A glycine set in a helix marks this site on the target, a DUF2267 domain-containing protein from Sciscionella (the sequence shown may be a single domain of it). Having no side chain, the glycine leaves an opening among its larger neighbours. The binder is a 65-residue minibinder. All structures here, and all verdicts on whether a mutation helps, harms or leaves binding unchanged, come from computation rather than measurement.

Target sequence: MSSTRVSLPADRGMPAAEYIQYGRRGFPVRYDEIVDRVRAGGGPVNKVEAEALVQSVAAVLGQRLTGAQAGRLADHLPEELRRSLIEADQGQRFGAVEFLGRVAQREAMGRTGEQLRVHVRAVFGVLAEAVSTGEFEEVLDQLPADYEQLVSVAG

Starting binder sequence: FRFLRDGRYTARDHREDVREALRRNPDRRPMLDFLLSEVDEAGKDGPVSPEALRELRDALVSYLR

The glycine is target Gly101. At the start, the binder's second helix lays Pro30, Met31 and Phe34 against this region and offers Glu38 to target Arg117. Its third helix reaches target Val97, Glu98 and Arg102 through Ala59, Ser62 and Tyr63. All mutations are in the binder, and each design is built on and compared with the working design, the best so far.

## Design 1: F34R

With F34R, predicted affinity falls sharply. Binder Phe34 rests on target Val97, Leu100, Gly101, Ala104, Gly113 and Leu116, a nonpolar patch well suited to a flat ring. The arginine variant cannot be placed reliably on the target, probably because a flexible, charged side chain is a poor filler for that patch.

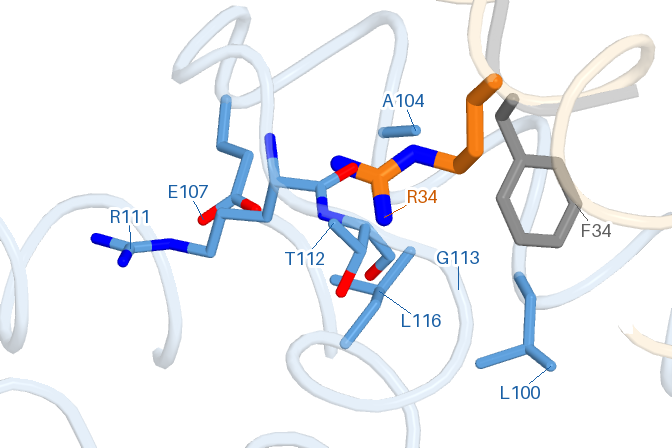
F34R overlaid on the earlier pose near target Leu100, Ala104 and Leu116, with the old side chain gray, the new one orange and target residues blue. The close-ups each come from a single predicted structure, whose polar contacts are dashed; some don't hold up in repeat predictions, and the text doesn't count them.

## Design 2: Y63R

Y63R leaves predicted binding essentially unchanged. Binder Tyr63 lies against target Arg102, and the new arginine keeps that contact while bringing two positive charges close together. Arginines can stack on one another, which may offset the repulsion. The starting binder remains the working design.

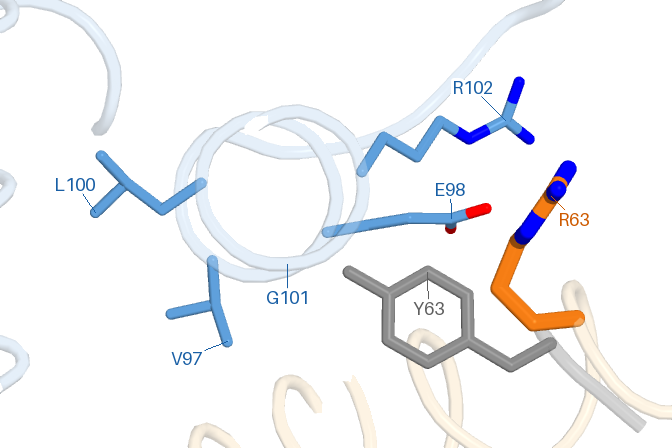
Y63R with target Glu98, Gly101 and Arg102.

## Design 3: P30E

The P30E variant is predicted to bind about as well as the working design. Like the proline, binder Glu30 sits against target Gln105 and Ala108, and it adds a hydrogen bond to the backbone of target Gly110. An exposed hydrogen bond competes with water and may be worth little. The mutation is not kept.

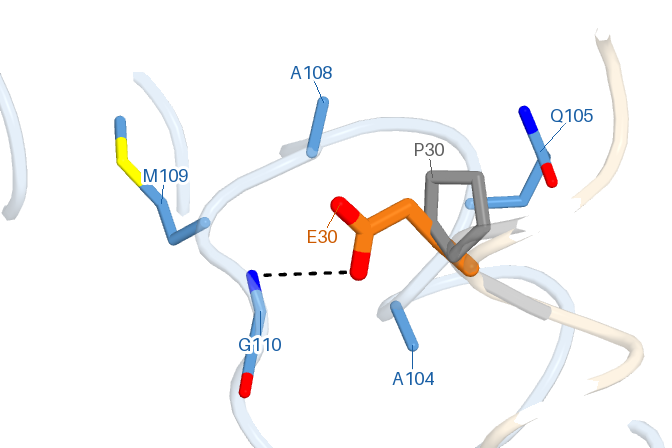
P30E with target Gln105, Ala108 and Gly110.

## Design 4: P30A, F34M, A59L

Together, P30A, F34M and A59L make a much poorer predicted binder. No dependable model of the complex emerges. Methionine is nonpolar but lacks the broad face of binder Phe34, while leucine may crowd the spot where Ala59 meets target Val97 and Glu98. Neither effect can be separated from the shortening of Pro30.

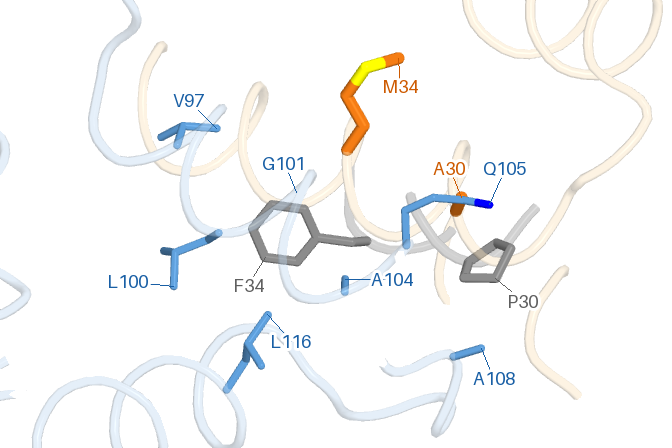
F34M and P30A overlaid on the earlier pose, with target Leu100, Ala104, Gln105 and Ala108.

## Design 5: F34A, E38L

F34A with E38L is predicted to diminish binding greatly, and the binder's position becomes uncertain. Alanine removes the ring from the nonpolar patch, and leucine cannot form the salt bridge that binder Glu38 makes with target Arg117. Either loss could account for the result.

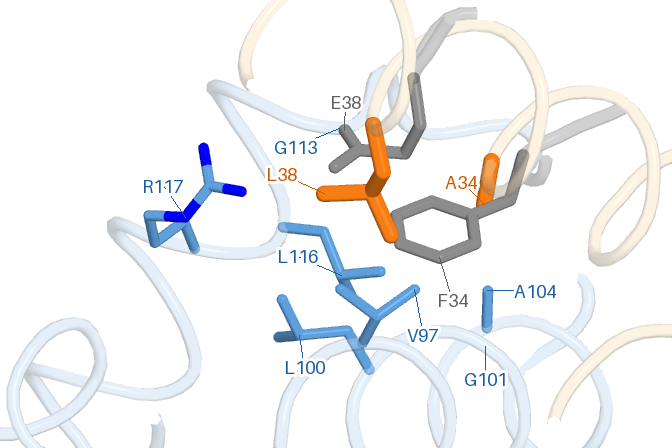
F34A and E38L with target Val97, Leu100, Leu116 and Arg117.

## Design 6: P30K, F34Q, S37A

The combination of P30K, F34Q and S37A is predicted to bind far worse. There is no trustworthy pose to inspect. Binder Ser37 only grazes target Gly113, and position 30 has already accepted one long, charged residue. Suspicion therefore falls on Gln34, whose polar amide replaces the ring, although it is not tested alone.

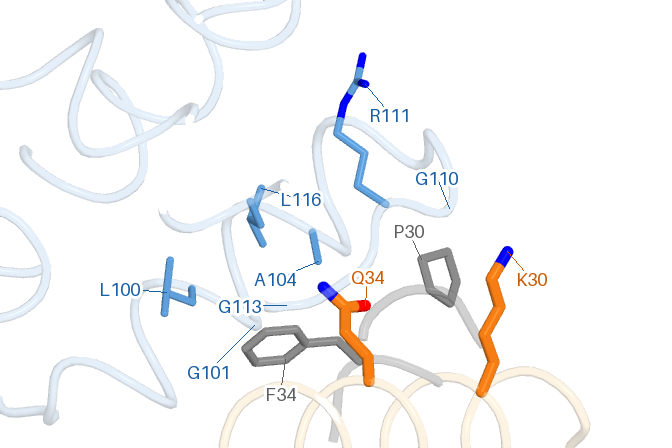
F34Q and P30K overlaid on the earlier pose, with target Leu100, Ala104, Gly110 and Arg111.

## Design 7: R28D, S62N

With R28D and S62N, predicted affinity rises substantially. Binder Asn62 keeps the serine's hydrogen bond to target Glu98 and also presses against that residue. Position 28, in a loop, just brushes target Gln105 before and after. Its new negative charge may suit an arginine-rich site, but these modest contact changes do not explain so large a gain or assign it to either mutation. This becomes the working design.

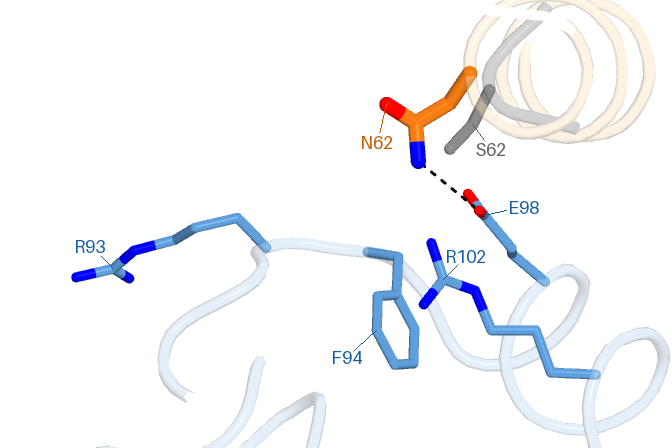
S62N with target Arg93, Phe94, Glu98 and Arg102.

## Design 8: F34Y, E38R

F34Y and E38R yield a far poorer predicted binder, with no well-defined placement on the target. Tyrosine keeps the ring but adds a hydroxyl that may be hard to accommodate in the nonpolar patch. Binder Arg38 would face target Arg117 with a like charge where there had been a salt bridge. Tyrosine cannot be judged separately here.

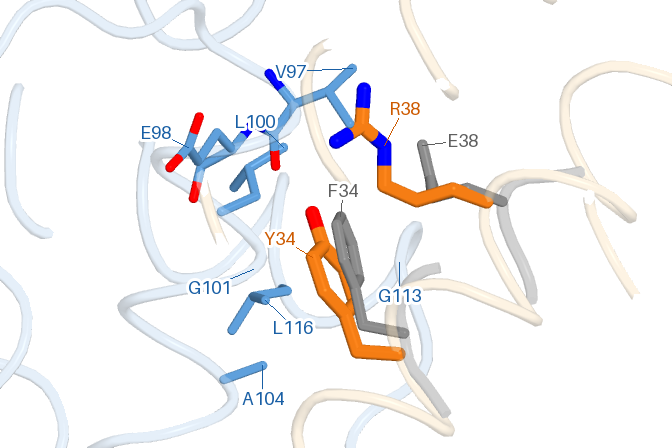
F34Y and E38R overlaid on the earlier pose, with target Val97, Leu100, Gly101 and Leu116.

## Design 9: K44R, D58I

Predicted affinity drops steeply with K44R and D58I. Binder Lys44 has no lasting partner on the target, whereas Arg44 forms a salt bridge with target Glu114. Binder Ser37 and Glu41 also gain hydrogen bonds to the target backbone around Gly113 and Glu114. Ile58 gives up only the aspartate's faint contact with target Glu98. The contacts do not explain the decline, and show that added polar bonds need not mean a better design.

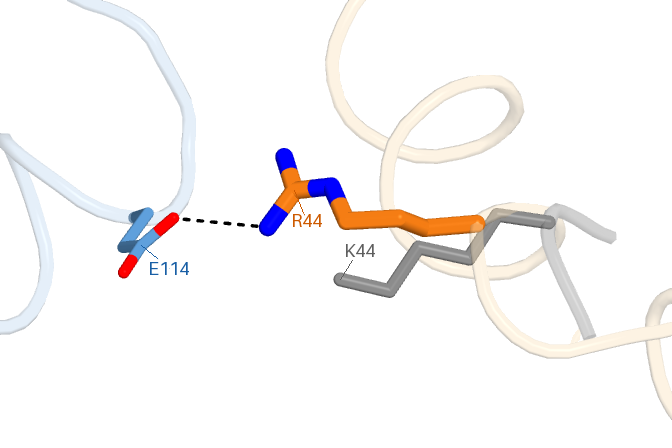
K44R with target Glu114.

## Design 10: E38Y, E41R, D58R

The variant carrying E38Y, E41R and D58R is predicted to bind much worse, and its pose is unresolved. Of the replaced binder residues, only Glu38 holds a firm contact, the salt bridge to target Arg117. Exchanging three acids for a tyrosine and two arginines also makes the binder more positive, which may be unwelcome here.

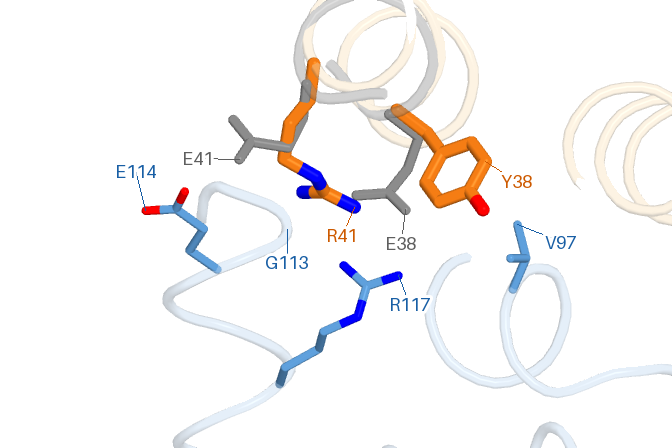
E38Y and E41R overlaid on the earlier pose, with target Gly113, Glu114 and Arg117.

## Design 11: M31I, E55S, L56M

M31I, E55S and L56M together are predicted to diminish binding. In the working design, binder Met31 reaches target Glu98, Gly101 and Gln105, and the shorter, branched isoleucine loses Glu98. Binder Ser55 sheds a like-charge approach to target Asp146 and settles against target Val97, which position 56 still only skims. Small gains at binder Ser37 and Glu41 do not compensate. Reduced reach at position 31 is a plausible cause, though not an isolated one.

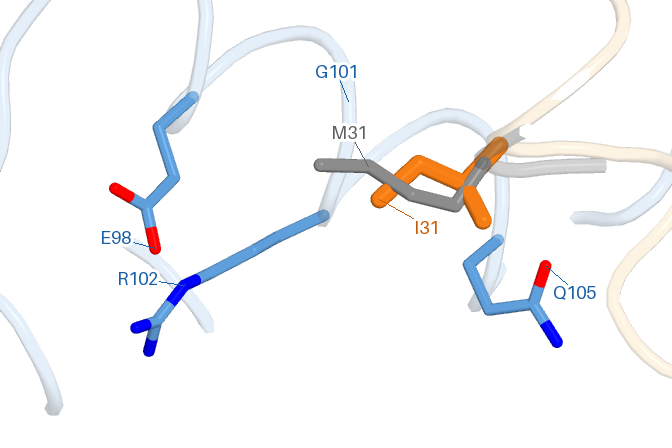
M31I with target Glu98, Gly101 and Gln105.

## Design 12: H14F

H14F gives a better predicted binder. Position 14 lies in the binder's first helix and makes no persistent target contact as either residue, so the interface offers no explanation. Phenylalanine may instead stabilize the binder's own fold. The mutation joins R28D and S62N in the working design.

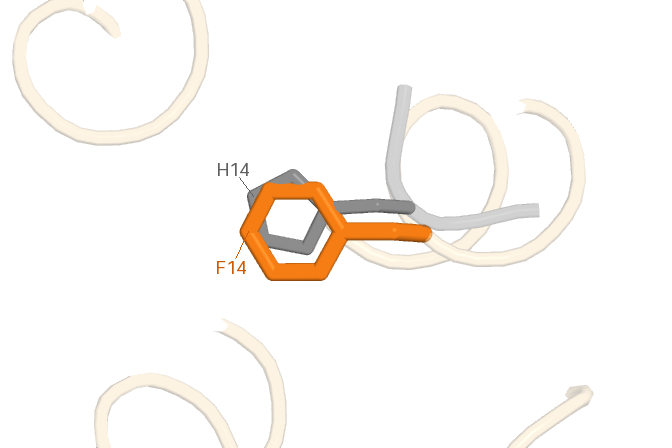
H14F, with no target residue close enough to be drawn.

## Design 13: R12E, M31F, N62S

R12E, M31F and N62S are jointly predicted to boost binding. Binder Phe31 keeps the methionine's contacts, including the backbone hydrogen bond to target Gln105, and extends to target Arg102. A flat ring plausibly fits well over target Gly101. Binder Tyr63 regains its contact with Arg102, the restored Ser62 still hydrogen-bonds to target Glu98, and position 12 stays clear of the target. Credit cannot be divided, but Asn62 appears dispensable in this setting. All three mutations enter the working design.

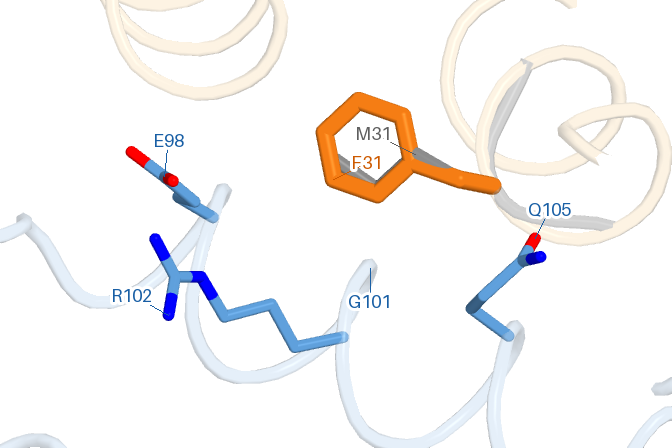
M31F with target Glu98, Gly101, Arg102 and Gln105.

## Design 14: E38Q, Y63N

With E38Q and Y63N, the binder is predicted to bind far worse. Binder Gln38 reduces the salt bridge with target Arg117 to a hydrogen bond. Asn63 leaves target Arg102 and scarcely reaches Glu98, while binder Ala59 slips off target Val97. Since arginine was tolerated at position 63, reach may matter more there than aromaticity. Both the lost charge and the lost packing could contribute.

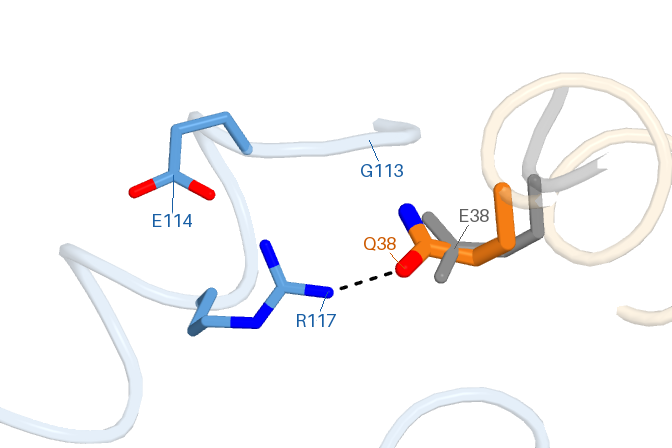
E38Q with target Gly113, Glu114 and Arg117.

## Design 15: P30I, L56R

Predicted affinity falls with P30I and L56R. Binder Ile30 adds target Ala104 to the proline's contacts, and Arg56 leans on target Val97 but brings its charge near target Arg117. Meanwhile binder Phe34 loses Val97 and Leu116, Tyr63 loses Arg102, and Glu55 approaches the like-charged target Asp146. The bulkier residues seem to gain local contacts by unseating more valuable ones.

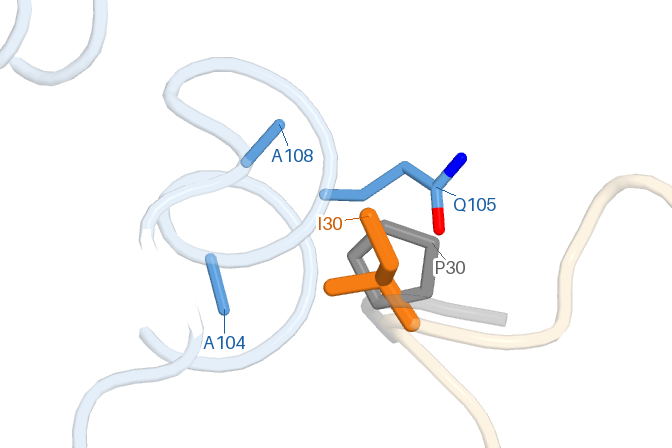
P30I with target Ala104, Gln105 and Ala108.

## Design 16: D28R, F31W

D28R with F31W produces a much poorer predicted binder. Binder Trp31 abandons target Glu98, Arg102 and Gln105 to lie on Val97, Leu100, Gly101, Gly113 and Leu116, the patch that Phe34 covers in the working design. Binder Tyr63 moves from target Arg102 to Gln105. This suggests that the larger ring shifts the whole binder. Arg28 remains marginal to Gln105, but it reverses a mutation from design 7 and may share the blame.

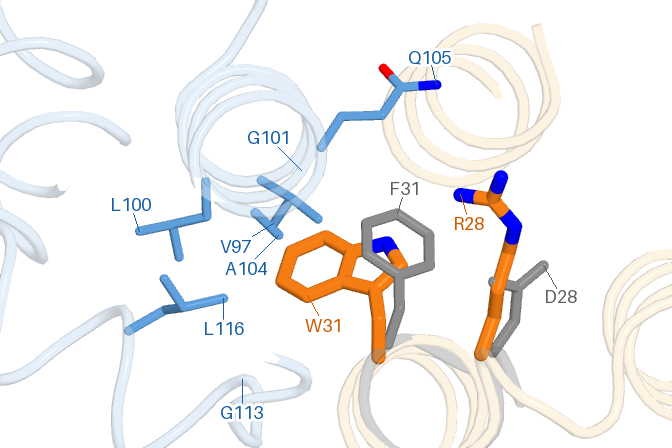
F31W and D28R, with the old binder overlaid on the new pose, near target Val97, Leu100, Gln105 and Leu116.

## Design 17: L35I, S37H, E38Q

The set L35I, S37H and E38Q is predicted to bind far worse, and no credible complex is obtained. Binder Leu35 lightly touches target Val97, and Ser37 lightly touches target Thr112 and Gly113, so branching or bulk could disturb the fit. Gln38 again removes the charge facing target Arg117, a feature shared with design 14.

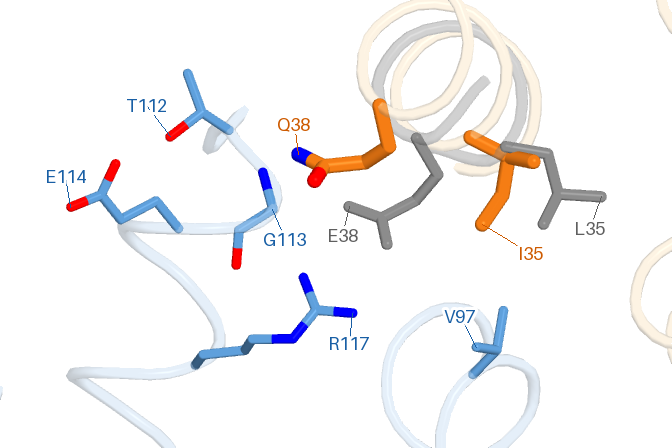
E38Q and L35I overlaid on the earlier pose, with target Val97, Gly113 and Arg117.

## What the predictions favor

Design 13 is the best overall. It differs from the start by R12E, H14F, R28D and M31F, and is a far better predicted binder with a confidently modelled interface.

Final binder sequence: FRFLRDGRYTAEDFREDVREALRRNPDDRPFLDFLLSEVDEAGKDGPVSPEALRELRDALVSYLR

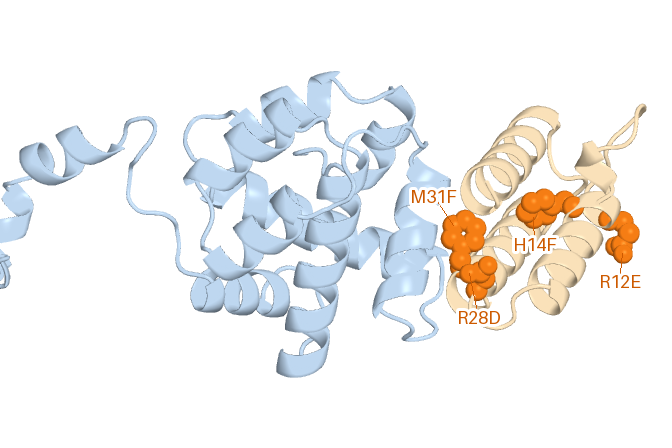
The final complex, with the target pale blue, the binder pale orange and side chains that differ from the start as orange spheres.

The predictions favor phenylalanine at binder position 34, covering the nonpolar patch between target Val97 and Leu116. Every design that replaces it fares far worse, though only arginine is tested alone. They also favor an acid at position 38 facing target Arg117, and a phenylalanine at position 31 over Gly101, although the evidence for both comes from combined mutations.

Around this core, the best design keeps a small Ala59 against target Val97 and Glu98, and backbone hydrogen bonds from Asp27 and Phe31 to target Gln105. Position 62 suits a small hydrogen-bonding residue for Glu98, and position 63 a side chain long enough to lie on Arg102. Position 30 accepts proline or glutamate. Phe14 is favored without touching the target, and Asp28 and Glu12 are worth retaining, though their separate roles are unknown.

The predictions argue against charge at position 34, loss of the acid at 38, positive charge near target Arg117, and added bulk that displaces the two phenylalanines from their seats.